The surface that this nanobody covers on its target, a co-chaperone DjlA N-terminal domain-containing protein from a Pseudomonadota bacterium, is built from helices and an adjoining loop. Greasy side chains lie there among many acidic ones. Every structure and outcome described here is a computed prediction that no experiment has checked.

Target sequence: MTTFKKTLSTEEKEIYLKALIYILSKEERKCADNDEYLRQQAEQAGFDPAAVKKIKPAKKADDLIKELKQVSSMRLKRYIIREMIMLAMANHELSDEEMAAIYTIGMNIGIKEDKINDFFLWAAEGLEWQLAGVKLVEEDL

Starting binder sequence: QVQLVESGGGLVQPGRSLRLSCAASGYLFRFSRMAWYRQAPGKQRELVASISPLGSIDYADSVKGRFTISRDNGKNTVYLQMNSLKPEDTAVYYCNVRRYDYWGQGTQVTVSS

Here is the predicted structure of the unmutated complex.
């Protein structure tokens, strides 16, 4: 996962970060942590964290779809959709707007509905695994 | 944990109707293609109907026009409305989540005079 991000070209890293920025724009709450989150994601991918603010945000799903269609790698397209899902679900809340955006973008770039469903299920089970870990620490106290 | 709970089976006369229900955990239901399968004694389990999170539906040819699958996202429940029941529909009906091979315990449907 982290290794794969480091193998991407600068243009591919920028598209990845644009997709994350787009999903963050769909959240109903805003917090200062978004900037720090984006800087951390850029650093993990080997993208200059100082250049993140220079990335032009996609205002509409169609704009992001056009850029993602230029990506020749289905592996990268799937990776980006998975990471958008992880971000959208990170606080255990997934808005209908975030969900609809992810399906629209993913299906328009050639990812089948069932694959997107698989990513959502995988992410939900990961969150349940994390909650189970918290329960193990806290139970019977 | 995954839990699938089927209900609504019973003994009915030919030509009558039954409605099966399957309740699932919220995250499992929200993101899954839900399916109904059935298994008659001595036969292999066969797909009856499925419905995706986006509402895309598939039916087995043997039930088209008689059975209707639907989902209620607010109740995390999938339904199978079975009309014009025939003796050949007699089986244990199972709810299934396609991705994880998760099955309920089943509900018996018996169509007999």
């Amino acid at each position: 996962m982290t290794t794969f991000k480091k193998t991407l070209s600068t243009e591919e890293k920028e598209i990845y970060l644009k997709a994350l920025i787009y999903i963050l724009s769909k959240e109903e709450r805003k917090c200062a942590d978004n900037d720090e989150y984006l800087r951390q994601q850029a650093e993990q991918a080997g993208f200059d964290p100082a250049a993140v603010k220079k990335i032009k945000p996609a205002k509409k799903a169609d704009d992001l779809i056009k850029e993602l269609k230029q990506v020749s790698s289905m592996r990268l397209k799937r990776y980006i959709i998975r990471e958008m899902i992880m971000l959208a679900m990170a606080n255990h809340e997934l808005s209908d707007e975030e969900m609809a955006a992810i399906y629209t973008i993913g299906m328009n770039i050639g990812i089948k509905e069932d694959k997107i469903n698989d990513f959502f299920l995988w992410a939900a089970e990961g969150l349940e695994w994390q909650l189970a870990g918290v329960k193990l620490v806290e139970e019977d106290l | 944990q995954v839990q699938l709970v089927e209900s609504g089976g019973g003994l009915v006369q030919p030509g009558r109707s039954l409605r099966l229900s399957c309740a699932a955990s919220g995250y499992l239901f929200r993101f899954s293609r839900m399916a109904w399968y059935r298994q008659a004694p001595g036969k292999q389990r066969e797909l009856v109907a499925s419905i995706s999170p986006l509402g895309s539906i598939d039916y087995a040819d043997s039930v088209k026009g008689r059975f209707t699958i639907s989902r209620d996202n607010g109740k995390n429940t999938v339904y199978l409305q079975m009309n014009s029941l025939k003796p050949e529909d007699t089986a244990v009906y199972y709810c299934n989540v396609r991705r994880y091979d998760y099955w309920g315990q089943g509900t018996q449907v018996t169509v007999s005079s």

Numbering runs sequentially along each chain and follows no antibody scheme. At the start, the binder's first recognition loop, CDR1, sets F31 in a hydrophobic patch, with Y27 and R30 on either side. CDR2 lies by target Y103, E113 and N117, and CDR3 meets the stretch from target D114 to E125. Each design is made from the best one so far, called the baseline, and compared with it.

## Design 1: G26R

With G26R introduced, the binder's predicted affinity falls. G26, in CDR1, has no steady contact with the target, and the arginine variant cannot be placed reliably. A positive charge might seem to suit an acidic surface, but here it is not enough alone. The starting binder remains the baseline.

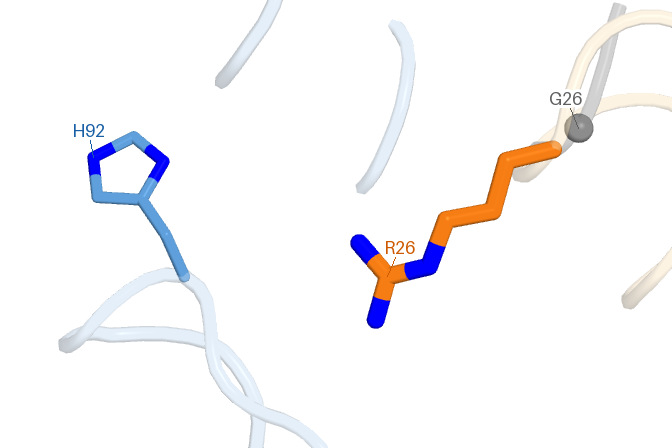
G26R is shown near target H92, with the old residue in gray, the new one in orange and the target's residues in blue. Throughout, dashed lines are the polar contacts of just the one model drawn; a bond that most other predictions lack is treated as absent in the text.

## Design 2: R33N

If the binder acquires R33N, the complex is expected to be less stable. R33, at the end of CDR1, forms a salt bridge with target D114. Asparagine is shorter and neutral, so losing that charge pair may be why the variant finds no clear binding position. The replacement is dropped.

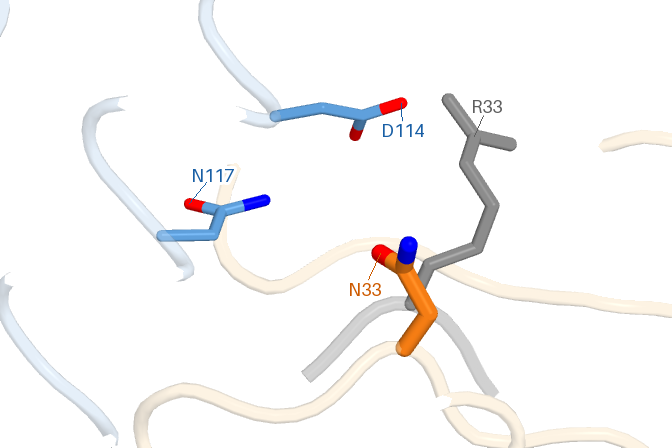
R33N is shown with target D114 and N117.

## Design 3: L54R

L54R is predicted to make the binder less potent at binding. L54, in CDR2, rests against target Y103 and E113, and its backbone hydrogen-bonds to the latter. Arginine could in principle pair with that glutamate, but the variant's placement is too uncertain to tell. Leucine stays.

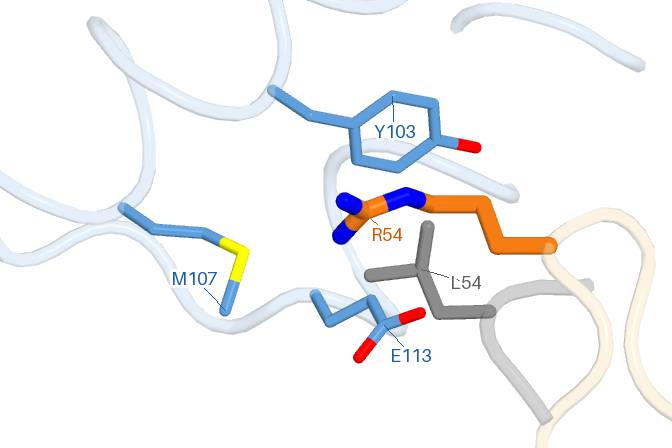
L54R is shown with target Y103, M107 and E113.

## Design 4: F31H+S32N+Y100F

Judged against the baseline, the modelled hold of F31H+S32N+Y100F is far looser. Binder F31 sits among target M89, L94, M99, F120, L121 and A124. Its neighbour S32 grazes target L121, while Y100 in CDR3 lies against target L121 and E125.

The variant has no dependable pose. Putting a more polar histidine into the greasy patch is a plausible cause, but the three replacements cannot be separated. None is kept.

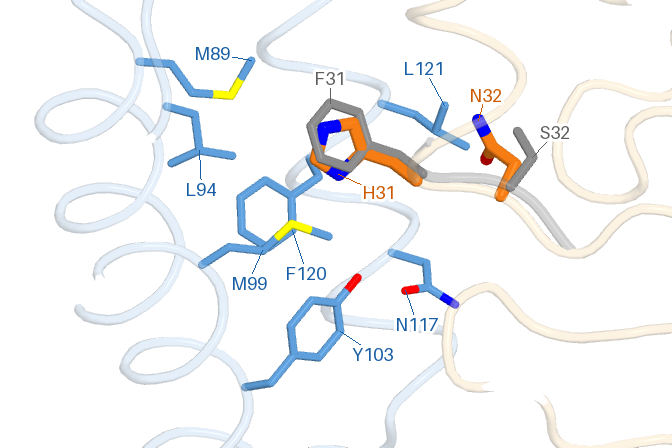
F31H and S32N, laid onto the earlier design's pose, are shown with target residues including M89, L94, F120 and L121.

## Design 5: G26R+F31Y+R98N

With G26R+F31Y+R98N in place, computed affinity rises. Binder R26 makes a salt bridge with target E93 and a backbone hydrogen bond to target E128. Binder Y31 keeps most of the phenylalanine's hydrophobic contacts and adds a hydrogen bond to the backbone of target L94. In CDR3, N98 rests on target L121, giving up the arginine's contact with target D114 and salt bridge with D118.

The whole binder shifts. Its R33, S52 and P53 let go of target D114, E113 and N117, while its Y27 and L28 gain contacts around target A124, L127 and E128. Since G26R alone was unfavourable, its effect evidently depends on its company. All three replacements enter the baseline together.

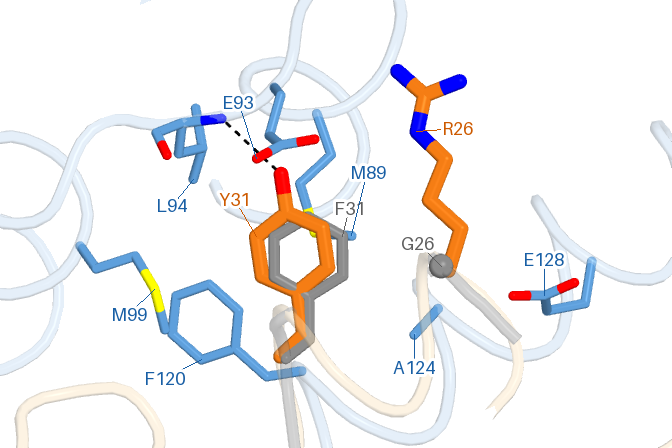
F31Y and G26R are shown with target residues including E93, L94, F120 and E128, with the old binder laid onto the new pose.

## Design 6: Y31F

Should the binder take on Y31F, the complex is predicted to be much less stable. This reversal removes only the hydroxyl that bonds to the backbone of target L94, yet the binder no longer settles convincingly. Phenylalanine served in the starting pose, so the shifted arrangement probably relies on that hydrogen bond as an anchor. Tyrosine is retained.

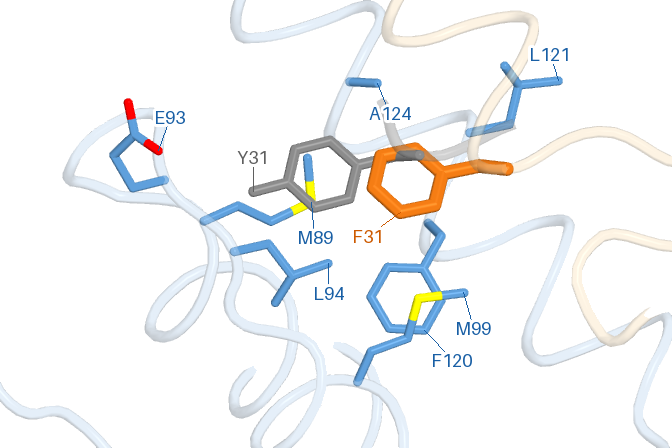
Y31F is shown with target residues including M89, L94, M99 and F120.

## Design 7: L28D

L28D is expected to leave the binder far less potent at binding. L28, in CDR1, touches target A124 and hydrogen-bonds through its backbone to target E128. No trustworthy pose emerges with aspartate, whose negative charge is probably unwelcome near target E125 and E128. The baseline stands.

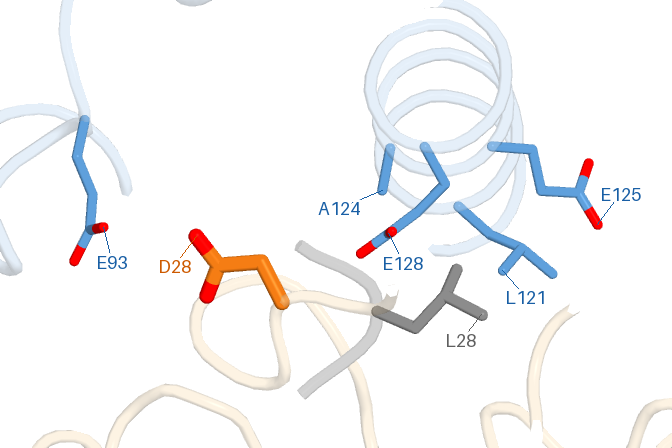
L28D, laid onto the earlier design's pose, is shown with target residues including A124, E125 and E128.

## Design 8: S32A

Compared with the baseline, the S32A variant has a firmer predicted hold. Serine and alanine alike only brush target L121 from this CDR1 position. Binder V97 now packs against that leucine while binder N98 leaves it, and binder L28 loses its packing on target A124. Removing a hydroxyl beside a hydrophobic residue may help, though the contacts offer no clear explanation. S32A is carried forward.

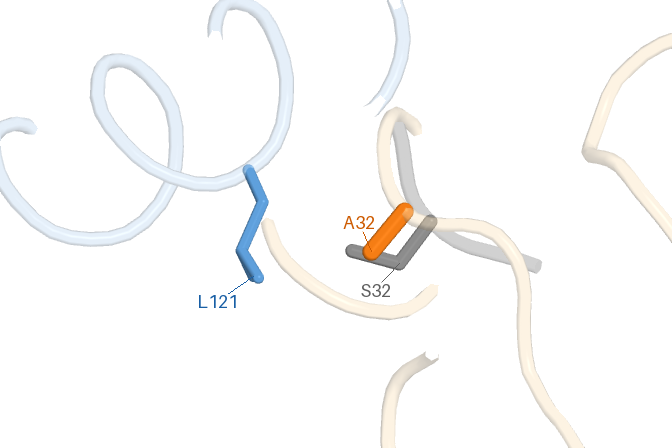
S32A is shown beside target L121.

## Design 9: R30K+Y31S+Y100L

Once R30K+Y31S+Y100L is introduced, predicted affinity falls sharply. In the baseline, binder R30 forms salt bridges with target E93 and D96 and a hydrogen bond to the backbone of target L94. Binder Y31 fills the hydrophobic patch, and binder Y100 lies on target L121 and hydrogen-bonds to E125.

Lysine keeps the charge but lacks arginine's broad array of hydrogen-bond donors, serine loses the ring, and leucine has no hydroxyl. Any of these could explain why the variant cannot be positioned with confidence, and all are discarded.

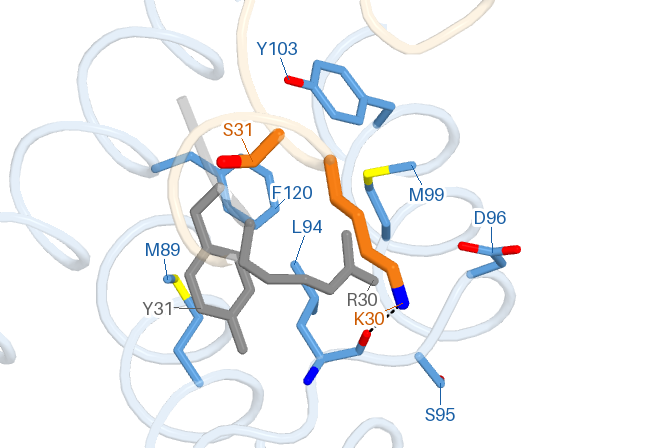
Y31S and R30K are shown with target residues including L94, D96, M99 and F120.

## Design 10: Y27R

Assuming the binder acquires Y27R, the modelled complex is much less stable. The CDR1 tyrosine lies along target A124, L127 and E128. Arginine abandons that helix to pair with target E93, while binder R26 switches its salt bridge from E93 to E128 and binder S25 loses its hydrogen bond to target E128. Rearranged charge pairs seem a poor substitute for the ring's packing, so Y27 stays.

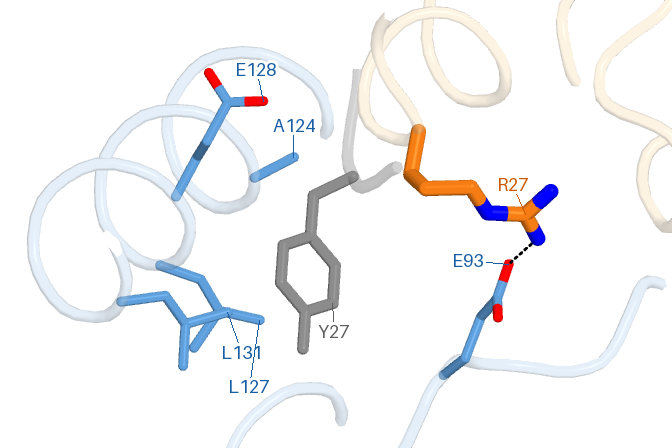
Y27R is shown with target E93, A124, L127, E128 and L131.

## Design 11: L54Y

L54Y is computed to make the binder far less potent at binding. Since the pose shifted, binder L54 has nestled among target D96, M99, A100 and Y103. Tyrosine reaches only A100 and Y103, and binder V97 comes away from target L121. The larger, flat ring apparently fits this spot less well than leucine, which is kept.

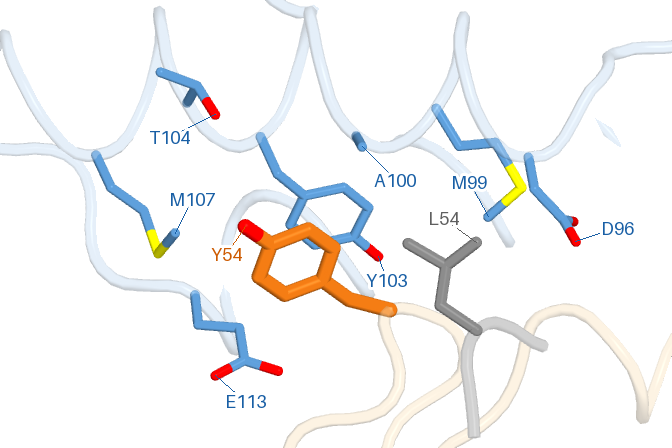
L54Y is shown with target residues including D96, M99, A100 and Y103.

## Design 12: L54R

Against the present baseline, the L54R variant's predicted grip is much looser. This time arginine does form a salt bridge with target E113, but of leucine's packing partners it keeps only Y103. Binder R26, Y27 and R30 also lose contacts. As with tyrosine, giving up leucine's fit seems costly, and the new charge pair does not repay it. The baseline is unchanged.

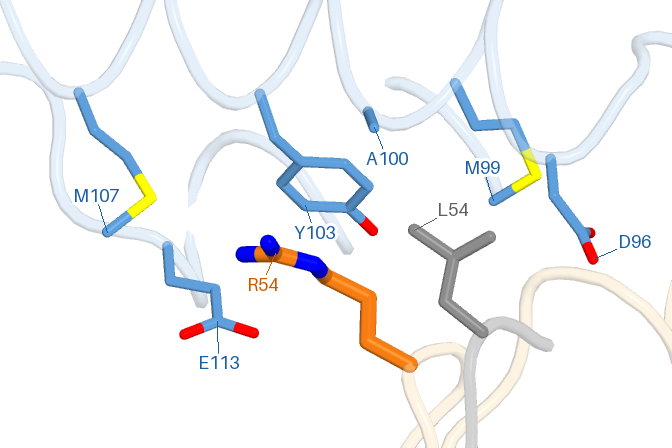
L54R is shown with target residues including M99, A100, Y103 and E113.

## Design 13: R26G

With R26G introduced, computed affinity drops steeply. Glycine loses the salt bridge to target E93 and the backbone hydrogen bond to target E128, which it now scarcely reaches. Binder S25 also loses its bond to that glutamate, and new packing by binder L28 does not appear to compensate. The arginine that hurt in Design 1 therefore matters in this setting, and it remains.

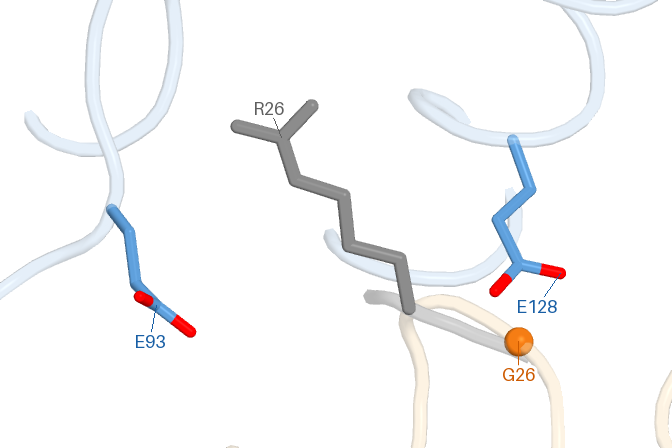
R26G is shown with target E93 and E128.

## Design 14: A32F+L54I+Y100W

If the binder takes on A32F+L54I+Y100W, the complex is expected to be far less stable. Binder A32 and Y100 both border target L121, and both grow bulkier, while isoleucine moves the branch in the well-packed side chain at position 54. Crowding is plausible, but without a reliable pose the cause stays unassigned. None is adopted.

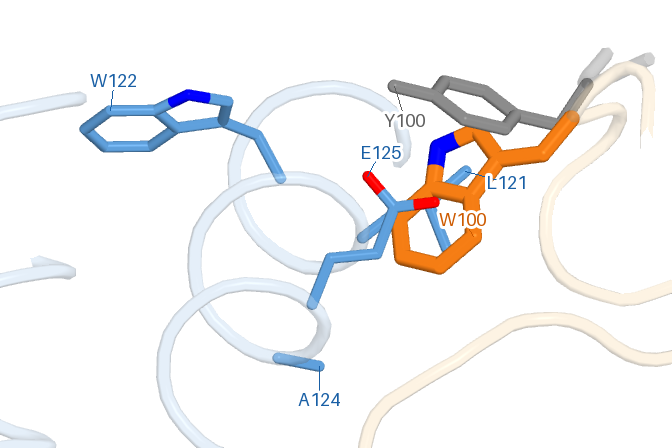
Y100W, laid onto the earlier design's pose, is shown with target L121, W122, A124 and E125.

## Design 15: L28V

L28V is predicted to make the binder more potent at binding. By now binder L28 contributes only a backbone hydrogen bond to target E128. Valine lightly touches target A124 and E128, while binder framework residues V2 and S25 gain packing on target E125 and E128, respectively. A smaller side chain that, unlike aspartate, stays nonpolar may let its neighbours settle closer. L28V joins the baseline.

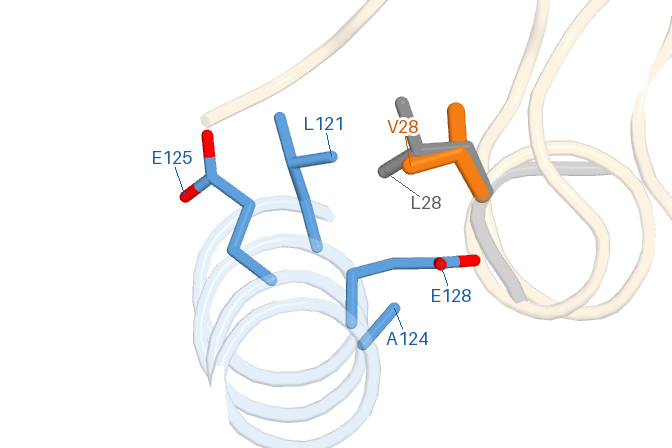
L28V is shown with target L121, A124, E125 and E128.

## Design 16: R26Q

Set beside the baseline, the R26Q variant has a far looser modelled hold. Glutamine can form hydrogen bonds but cannot reproduce arginine's salt bridge to target E93, and the variant's position is poorly defined. Together with R26G, this suggests that the pose needs arginine's charge and reach. R26Q is set aside.

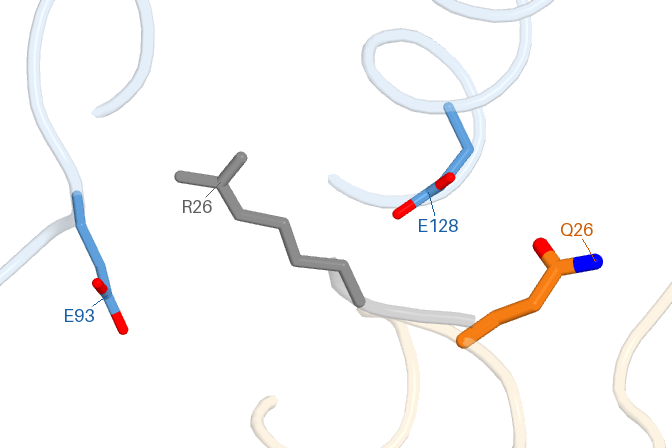
R26Q is shown with target E93 and E128.

## The resulting binder

The best design overall is Design 15, which carries G26R+L28V+F31Y+S32A+R98N and is predicted to bind far better than the start, with a confidently modelled interface.

Final binder sequence: QVQLVESGGGLVQPGRSLRLSCAASRYVFRYARMAWYRQAPGKQRELVASISPLGSIDYADSVKGRFTISRDNGKNTVYLQMNSLKPEDTAVYYCNVNRYDYWGQGTQVTVSS

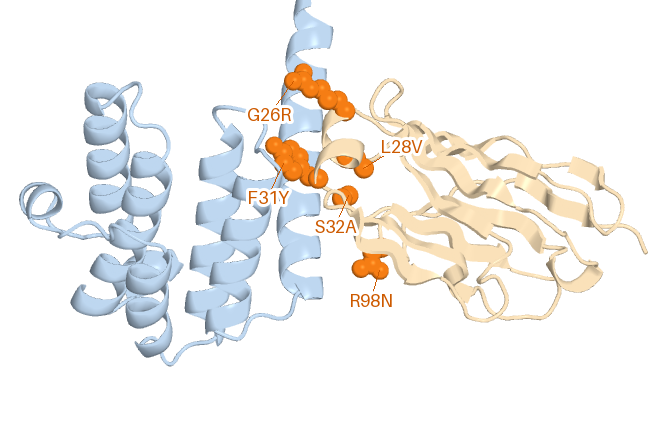
The whole final complex is shown with the target in pale blue, the binder in pale orange and the side chains that differ from the start as orange spheres.

## What this target wants

The predictions favour an interface led by CDR1. Binder position 31 calls for tyrosine, with its ring in the patch around target M89, M99 and F120 and its hydroxyl on the backbone of target L94. Another tyrosine at 27 covers the target helix from A124 to L131. Arginine at 26 pairs with target E93, though it helps only in the shifted pose. Arginine at 30 engages target E93 and D96, but is never tested alone.

Around this core, the predictions favour small nonpolar residues at binder positions 28 and 32, and leucine at 54 against target M99 and A100. CDR3 adds contacts, with V97 and R99 on target L121 and R99 paired with target E125.

They argue against an acid at binder position 28, a neutral residue at 26 in this pose, loss of the hydroxyl at 31, and larger side chains at 54. Acidic as this target is, trading a well-packed side chain at 27 or 54 for an arginine salt bridge greatly weakens predicted binding.